A binder to this site on a nuclear transport factor 2 family protein from Micrococcales faced a mixed chemical problem. The target's strands and adjoining loops presented aliphatic and aromatic side chains close to arginines, a lysine and an aspartate. A partner had to cover the apolar surface without leaving the nearby charges and backbone groups buried and unpaired.

The target sequence, possibly one domain of a larger protein, was: MLDSDLIARVAALEAKEEVRATIAHYNTIADEMKALDHLMDMFTDDAVVYSSSGKLAGRVAIEKFFRRAFDGGTEFNQHYVTNQVVDILPNGFARHRAYFVALQGSQGESKIILGQYDDRLVRTNQGWKFSSKVHAILGVTTPEAGWAHGFAETSPE

The starting binder was a nanobody of 125 residues: QVQLVETGGGLVQTGGSLRLSCKASGRTSRIAWMGWFRQAPGKERDFVAKILWRFGNTTYADSVKGRFTISRDNASNMVYLLMNNLKPEDTAVYYCAAMRPFFDDDDLDDDRIYWGQGTQVTVSS

Predicted structure:
């Protein structure tokens, strides 16, 4: 009784840590902008990605999106994920919600990207894979412009 | 739950201009972006323009760059599409869209993008 309860509790904690590690691995691969085939292995065949470009359904659409991003001329790319909440769901599913900040640079220009994740993952024999990924970019700014603009009573003049 | 209502469509001659408006209502405090898509009869819905809500960053489809301008009014939750130098190939139903990324009730909903009912734009030769 007590040993089986402890085993179940440890398994649940391990599952949450595995999901967080999957997100970290995803961002490491995506930030390197080289191993597209490894990035695509992190998605199920029928996965969906929601981005600022709309809904990307299935591996062909998702691969095209990442290939365009990898070939887009970014020289420095790092995503930092914070405020992570992982929910382990029935039948081998999980939900991951987080904020992210991405730092990007090219040609001496620096960008700060503010965004959010709200992801669905499924457990497979190869680990956790995304079945749905919300990549919501809320805004892009620069260190010079900062982030204190554009949210209070702004009106196009 | 975000409701989008478009206005400003109509009939216009080639080379003319129109301004579309979209009002967002409901749970608008966490919109990530708003934008415009269009659909000609028998064709898929195509991206036209979007604006990121936090800082007003804009993106345009290549076919409309330099002719169309997206803008917003955060206070009124309005998005506008100014369409100049219109061509017959711009004829379509134009849909306002919004993405709300992060909320409690939407984890059961497969689509995270809200759509308006659409407004017809017809560009005559």
């Amino acid at each position: 009784m007590l040993d089986s309860d402890l085993i179940a509790r440890v398994a649940a904690l391990e599952a949450k840590e595995e999901v967080r590690a999957t997100i970290a691995h995803y961002n490491t691969i995506a930030d390197e902008m080289k191993a597209l085939d490894h990035l695509m292995d992190m998605f199920t065949d029928d996965a969906v990605v929601y981005s600022s470009s709309g809904k990307l359904a299935g591996r062909v659409a998702i691969e095209k999106f990442f290939r365009r991003a990898f070939d887009g001329g970014t020289e420095f790319n790092q995503h930092y994920v914070t405020n992570q909440v992982v929910d382990i769901l029935p039948n081998g599913f999980a939900r991951h919600r987080a904020y992210f900040v991405a730092l990007q640079g090219s040609q001496g220009e620096s960008k700060i990207i503010l965004g959010q994740y709200d992801d669905r993952l499924v457990r497979t024999n190869q680990g956790w894979k995304f079945s749905s990924k919300v990549h919501a970019i809320l805004g892009v700014t620069t260190p010079e412009a900062g982030w204190a603009h554009g949210f209070a009573e702004t009106s196009p003049e | 739950q975000v409701q989008l209502v478009e206005t400003g469509g109509g009939l216009v001659q080639t080379g003319g201009s129109l301004r579309l408006s979209c009002k967002a209502s409901g749970r608008t405090s966490r919109i990530a972006w708003m934008g415009w898509f269009r659909q000609a009869p028998g064709k898929e819905r195509d991206f036209v323009a979007k604006i990121l809500w936090r800082f007003g960053n804009t993106t345009y489809a290549d076919s409309v760059k330099g002719r169309f301008t997206i803008s917003r009014d955060n206070a009124s939750n309005m998005v506008y599409l100014l369409m100049n130098n219109l061509k017959p190939e711009d004829t379509a139903v134009y849909y306002c869209a919004a993405m709300r990324p992060f909320f409690d009730d939407d984890d059961l909903d497969d689509d995270r993008i809200y759509w308006g009912q659409g407004t017809q734009v017809t560009v005559s030769s």

Residues are numbered sequentially along each chain, not by an antibody convention. All structures and outcomes described here were computed, and none was checked by experiment.

At the outset, the binder's CDR2 lay along target residues L138 to T141, its CDR3 extended from target Y50 to R95 and R97, and its CDR1 touched target S52. Each step modified the best design so far, the incumbent, and was compared with it.

## Step 1: M99L

The CDR3 replacement M99L was predicted to be advantageous and was carried forward. Methionine had packed against target Y50, V134 and A136, whereas leucine retained only V134 and A136. Elsewhere, binder A32 gained contact with target L138, and binder D106 formed a salt bridge with target R95. The branched, less flexible leucine may have fitted the small aliphatic patch more neatly and allowed the neighbouring loops to settle.

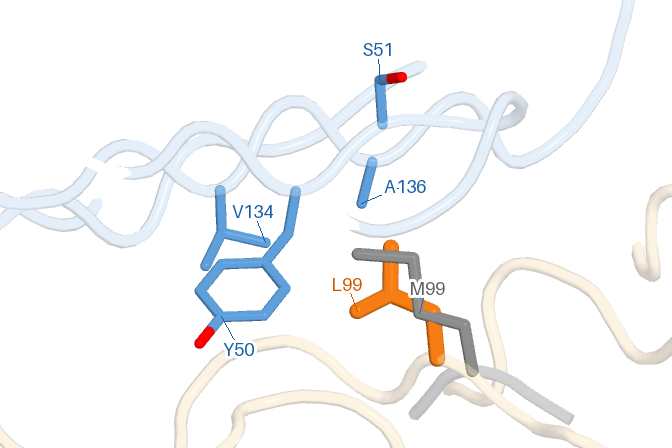
M99L beside target Y50, S51, V134 and A136, with the old side chain in gray, the new one in orange and target residues in blue. The close-ups each come from a single predicted structure, whose polar contacts are dashed; some don't hold up in repeat predictions, and the text doesn't count them.

## Step 2: F55I

F55I, in CDR2, gave a poorer predicted binder and was discarded. The phenyl ring had reached target L114, G139, V140, T141, W147 and H149. Isoleucine kept only G139 and W147, although binder L52 gained contact with target L138. Hydrophobicity alone therefore seemed insufficient at a site that a broad, flat ring could span.

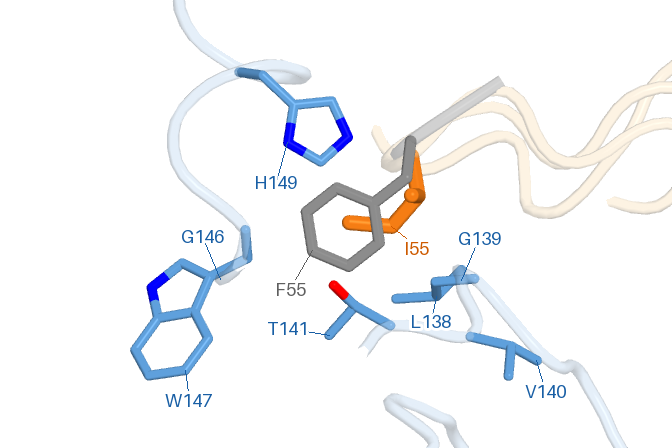
F55I with target residues L138 to T141, W147 and H149.

## Step 3: A32V and D104N

Together, A32V in CDR1 and D104N in CDR3 were predicted to be severely damaging. Valine packed on target A136 and L138 as alanine had, and residue 104 still only grazed target R95. Although binder L108 gained contact with that arginine, binder W33 left target S52, binder F55 left target T141, and binder R54 lost its main-chain hydrogen bond to target L138. Added bulk at position 32 may have displaced these neighbours, but the lost charge at 104 could also have contributed.

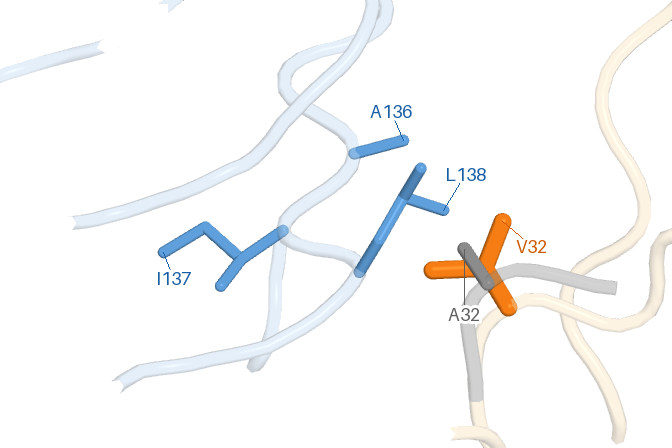
A32V beside target A136, I137 and L138.

## Step 4: L52F and L99T

Combining L52F in CDR2 with L99T in CDR3 produced a much poorer predicted binder, for which no reliable binding geometry emerged. In the incumbent, binder L52 rested on target G139, and binder L99 on target V134 and A136. A ring might have crowded the first site, while threonine brought a shorter, polar side chain to the apolar second. Their effects could not be separated.

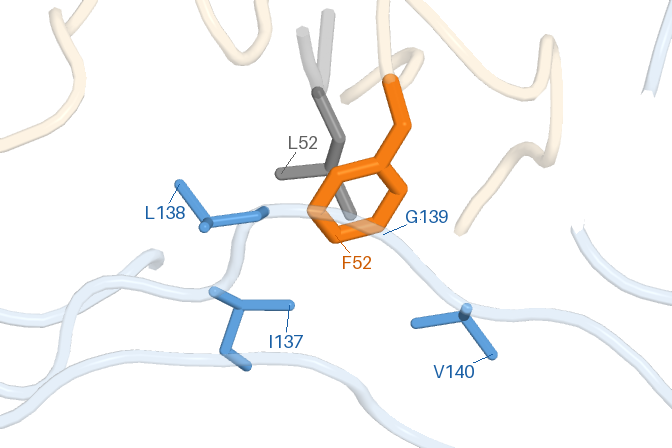
L52F near target I137, L138, G139 and V140.

## Step 5: A32P and D111L

A32P in CDR1 with D111L in CDR3 was predicted to be highly damaging, and the complex could not be modelled with confidence. Binder A32 had lain against target A136 and L138, while D111 by then only brushed target Y50 and K55. Proline could have distorted CDR1 by restricting its backbone, and leucine removed a negative charge near a lysine, but either explanation remained conjecture.

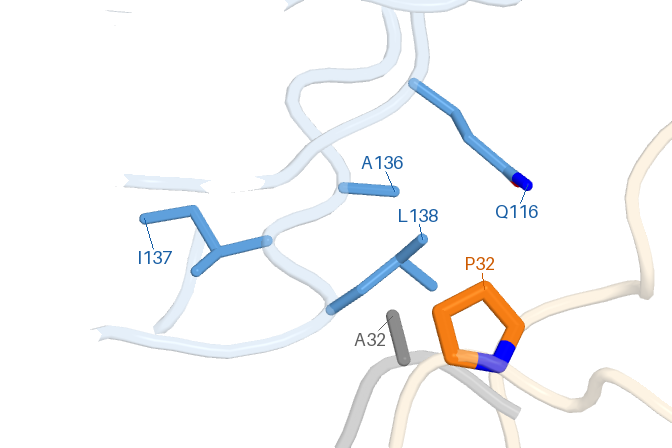
A32P with target Q116, A136, I137 and L138.

## Step 6: N57Y, D111E and R112L

The variant carrying N57Y in CDR2 and D111E and R112L in CDR3 was a far poorer predicted binder. Its placement was uncertain, so only the former contacts offered guidance. Binder N57 had packed on target V140 and hydrogen-bonded to its backbone, an arrangement that the much larger tyrosine was unlikely to reproduce. Binder R112 had packed on target Y50 and V134, despite the like charge of target R120 nearby. D111E was chemically the mildest replacement, but none was examined alone.

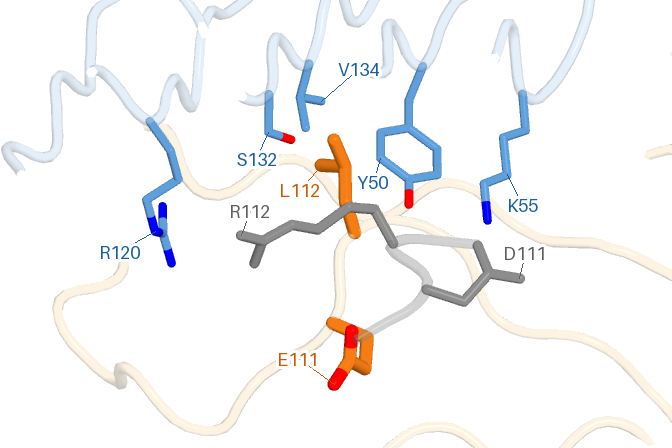
R112L and D111E, laid onto the earlier design's pose, with target Y50, K55, R120, S132 and V134.

## Step 7: F55V, N57G and R112G

F55V and N57G in CDR2, together with R112G in CDR3, were predicted to be very damaging. No dependable model of the complex resulted. The binder had given up the ring beside target W147, the amide bonded to target V140, and the long side chain over target Y50 and V134. The glycines may also have loosened both loops.

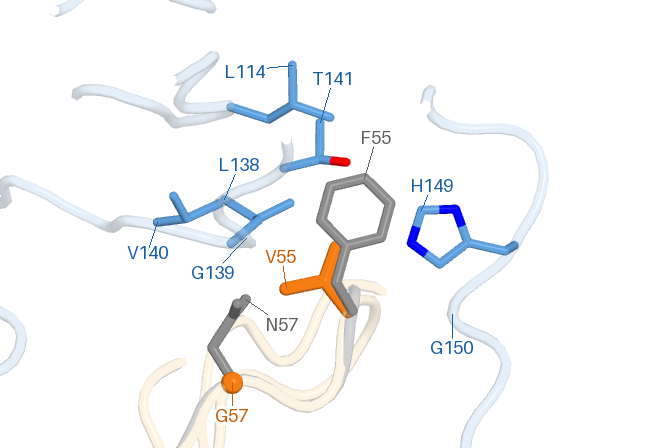
F55V and N57G, laid onto the earlier design's pose, with target L114, L138 to T141 and H149.

## Step 8: L52V, F103S and D111S

A much poorer predicted binder resulted from L52V in CDR2 with F103S and D111S in CDR3. The nanobody shifted on the target. Where leucine had packed on target G139, valine merely skimmed I137 to G139, and binder S103 lost the main-chain hydrogen bonds that F103 had made to target R95 and D118.

Binder S111 now bonded to target D118 and packed on V134, while binder D109 and D110 engaged target R95. However, binder R54 lost its hold on target L138, and binder F55 left target V140. The new polar contacts apparently did not compensate for the disruption.

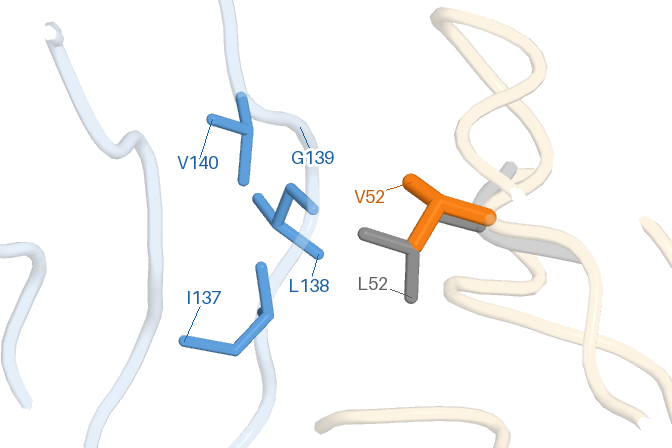
L52V beside target I137, L138, G139 and V140.

## Step 9: F55H

F55H alone was predicted to be severely damaging, leaving no convincing bound arrangement in place of the phenylalanine's contacts with target L114, G139 to T141, W147 and H149. Histidine is aromatic, but it is smaller and its ring nitrogens are costly to bury without partners. Taken with F55I, this suggested that the CDR2 site required a side chain both broad and apolar.

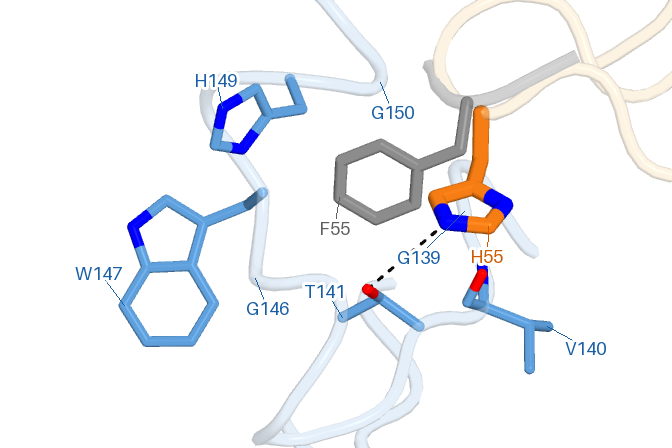
F55H with target G139, V140, T141, W147 and H149.

## Step 10: W33V, F102Q and F103D

W33V in CDR1, combined with F102Q and F103D in CDR3, yielded a far poorer predicted binder whose position could not be established. Binder W33 had packed on target S51 and S52 and hydrogen-bonded to the S51 backbone. Binder F102 had covered target R97, A98, Y99, Q116 and D118, and the backbone of F103 had bonded to target R95 and D118. Removing the rings plausibly sacrificed packing, and the new aspartate may have been repelled by target D118, but no single cause could be assigned.

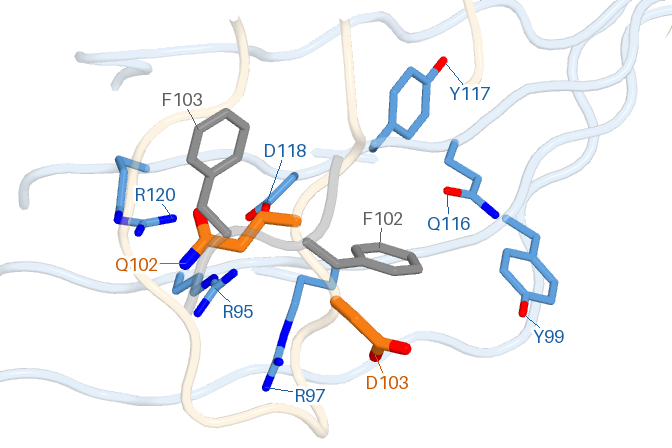
F102Q and F103D, laid onto the earlier design's pose, with target R95, R97, Y99, Q116 and D118.

## Step 11: A32L

On its own, the CDR1 replacement A32L was predicted to be damaging. Leucine touched the same target residues as alanine, A136 and L138, but the nanobody moved. Binder W33 gained a hydrogen bond to the target S52 backbone, and binder P101 reached target Y50 and V134. Meanwhile, binder L52, R54 and F55 lost, respectively, packing on target G139, the main-chain bond to L138 and packing on V140. A larger residue at position 32 seemed to pry CDR2 from its strand, consistent with the A32V variant.

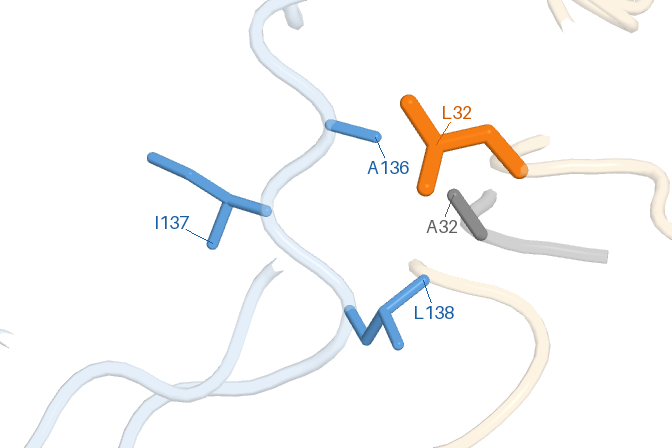
A32L beside target A136, I137 and L138.

## Step 12: W33S and L108A

W33S in CDR1 with L108A in CDR3 gave a better predicted binder, which became the incumbent. Serine lost the tryptophan's packing and hydrogen bond, making only marginal contact with target S52 and I137. Alanine likewise gave up the leucine's contacts with target F93 and R120. In exchange, the binder's framework F47 packed on target S53, its K50 hydrogen-bonded to S53, and its L99 reached target S51. Reduced bulk may have let this target loop approach more closely, although neither replacement could be credited individually.

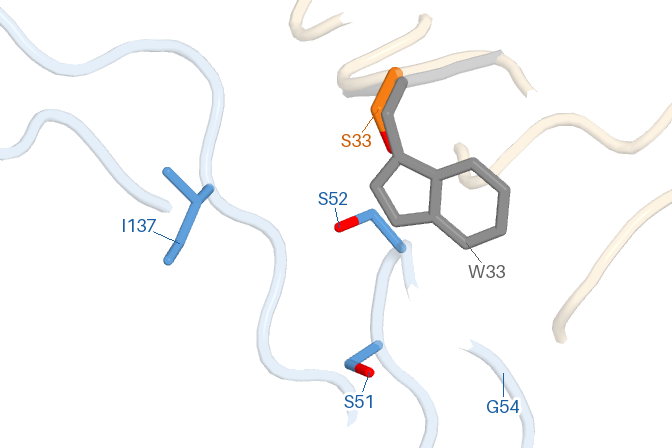
W33S with target S51, S52, G54 and I137.

## Step 13: S33W, K50N and F103L

S33W in CDR1, K50N in CDR2 and F103L in CDR3 were jointly predicted to be advantageous, and all were carried forward along with L99 and A108. The restored tryptophan packed on target S51 and S52, which binder L99 ceased to touch. Binder K50 had hydrogen-bonded to target S52 and S53, whereas the shorter, neutral asparagine bonded to the S52 backbone.

Binder L103 preserved the main-chain bonds to target R95 and D118, so these did not require a ring. Binder R112 also gained a backbone hydrogen bond to target Y50 and a salt bridge with D118. Asparagine may have left more room for the tryptophan, but the source of the improvement was not isolated.

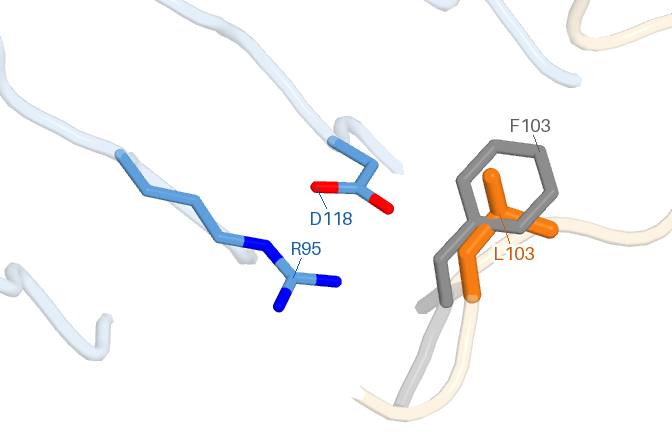
F103L beside target R95 and D118.

## Step 14: R27Q and D110S

R27Q in CDR1 and D110S in CDR3 were predicted to be tolerated, with essentially no change, and the incumbent was retained. Neither arginine nor glutamine at position 27 touched the target consistently, and both residues at 110 only grazed target Y50. These charges appeared to be peripheral to the interface.

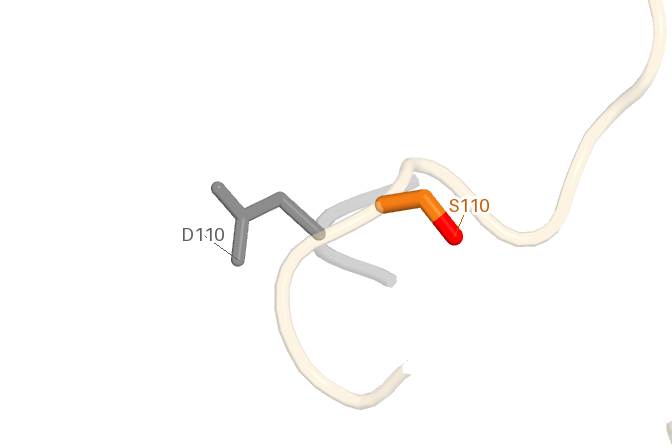
D110S, with no target residue near enough to be drawn.

## Step 15: D109E

The CDR3 replacement D109E was also predicted to be tolerated, but brought no clear gain and was not kept. Aspartate had made no persistent target contact, while the longer glutamate formed a salt bridge with target R120. The attraction may have been offset by the cost of desolvating and ordering flexible side chains.

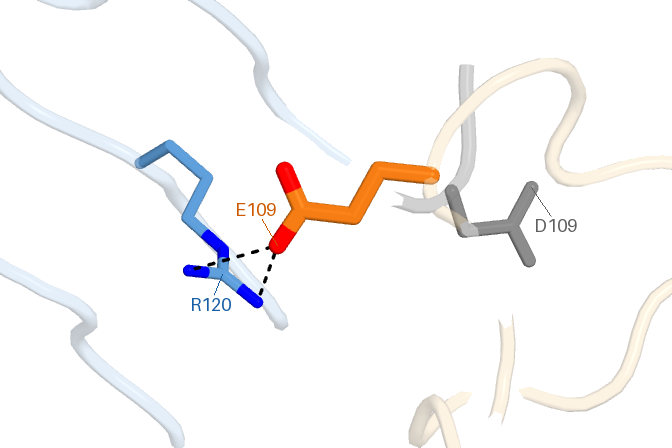
D109E with target R120.

## Step 16: A32L, N57D and D111R

A32L in CDR1, N57D in CDR2 and D111R in CDR3 made a far poorer predicted binder, with no trustworthy model of the complex. Leucine, already unfavorable alone in an earlier incumbent, displaced the alanine beside target L138. Aspartate lacked the amide hydrogens with which binder N57 may have bonded to the target V140 backbone. Arginine reversed the charge of a residue that had lightly touched target Y50 and K55. Any of these could have contributed.

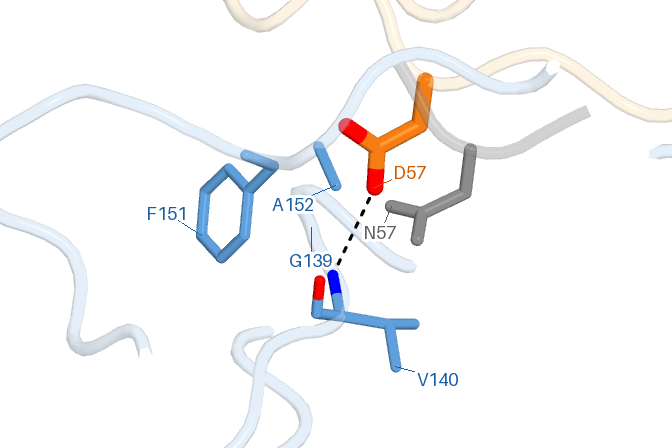
N57D with target G139, V140, F151 and A152.

## The resulting design

The best design overall came from step 13 and differed from the start by K50N, M99L, F103L and L108A. It was a far better predicted binder than the starting nanobody, and its interface was modelled with confidence.

Its sequence was: QVQLVETGGGLVQTGGSLRLSCKASGRTSRIAWMGWFRQAPGKERDFVANILWRFGNTTYADSVKGRFTISRDNASNMVYLLMNNLKPEDTAVYYCAALRPFLDDDDADDDRIYWGQGTQVTVSS

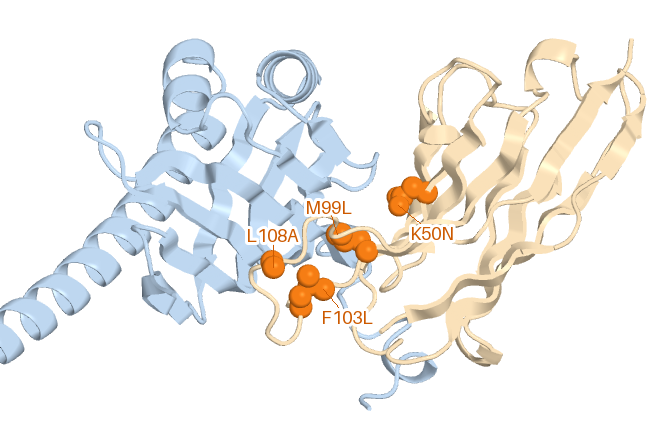
The whole final complex, with the target in pale blue, the binder in pale orange and side chains that differ from the start as orange spheres.

## What the target favored

The predictions favored close contact between the binder's CDR2 and target L138 to T141. Single replacements supported a broad, apolar phenylalanine at binder position 55, against target L114, W147 and H149, and a small alanine at 32, beside target L138. Binder L52, the main-chain bond from R54 and the amide of N57 completed this region, although their individual importance was not established.

In CDR3, leucine was preferred to methionine at binder position 99, over target V134 and A136. The best model also placed binder F102 against target R97 and Y99, the backbone of binder L103 against target R95 and D118, and binder R112 against target Y50 and D118. Binder W33 and N50 met the target loop at S52, and a small residue was accommodated at binder position 108, though the evidence for these positions came only from combined replacements.

The predictions argued against enlarging binder residue 32, making residue 55 smaller or more polar, and altering several main contacts at once. Changes at peripheral binder positions 27, 109 and 110 offered little predicted benefit, even when they added a salt bridge.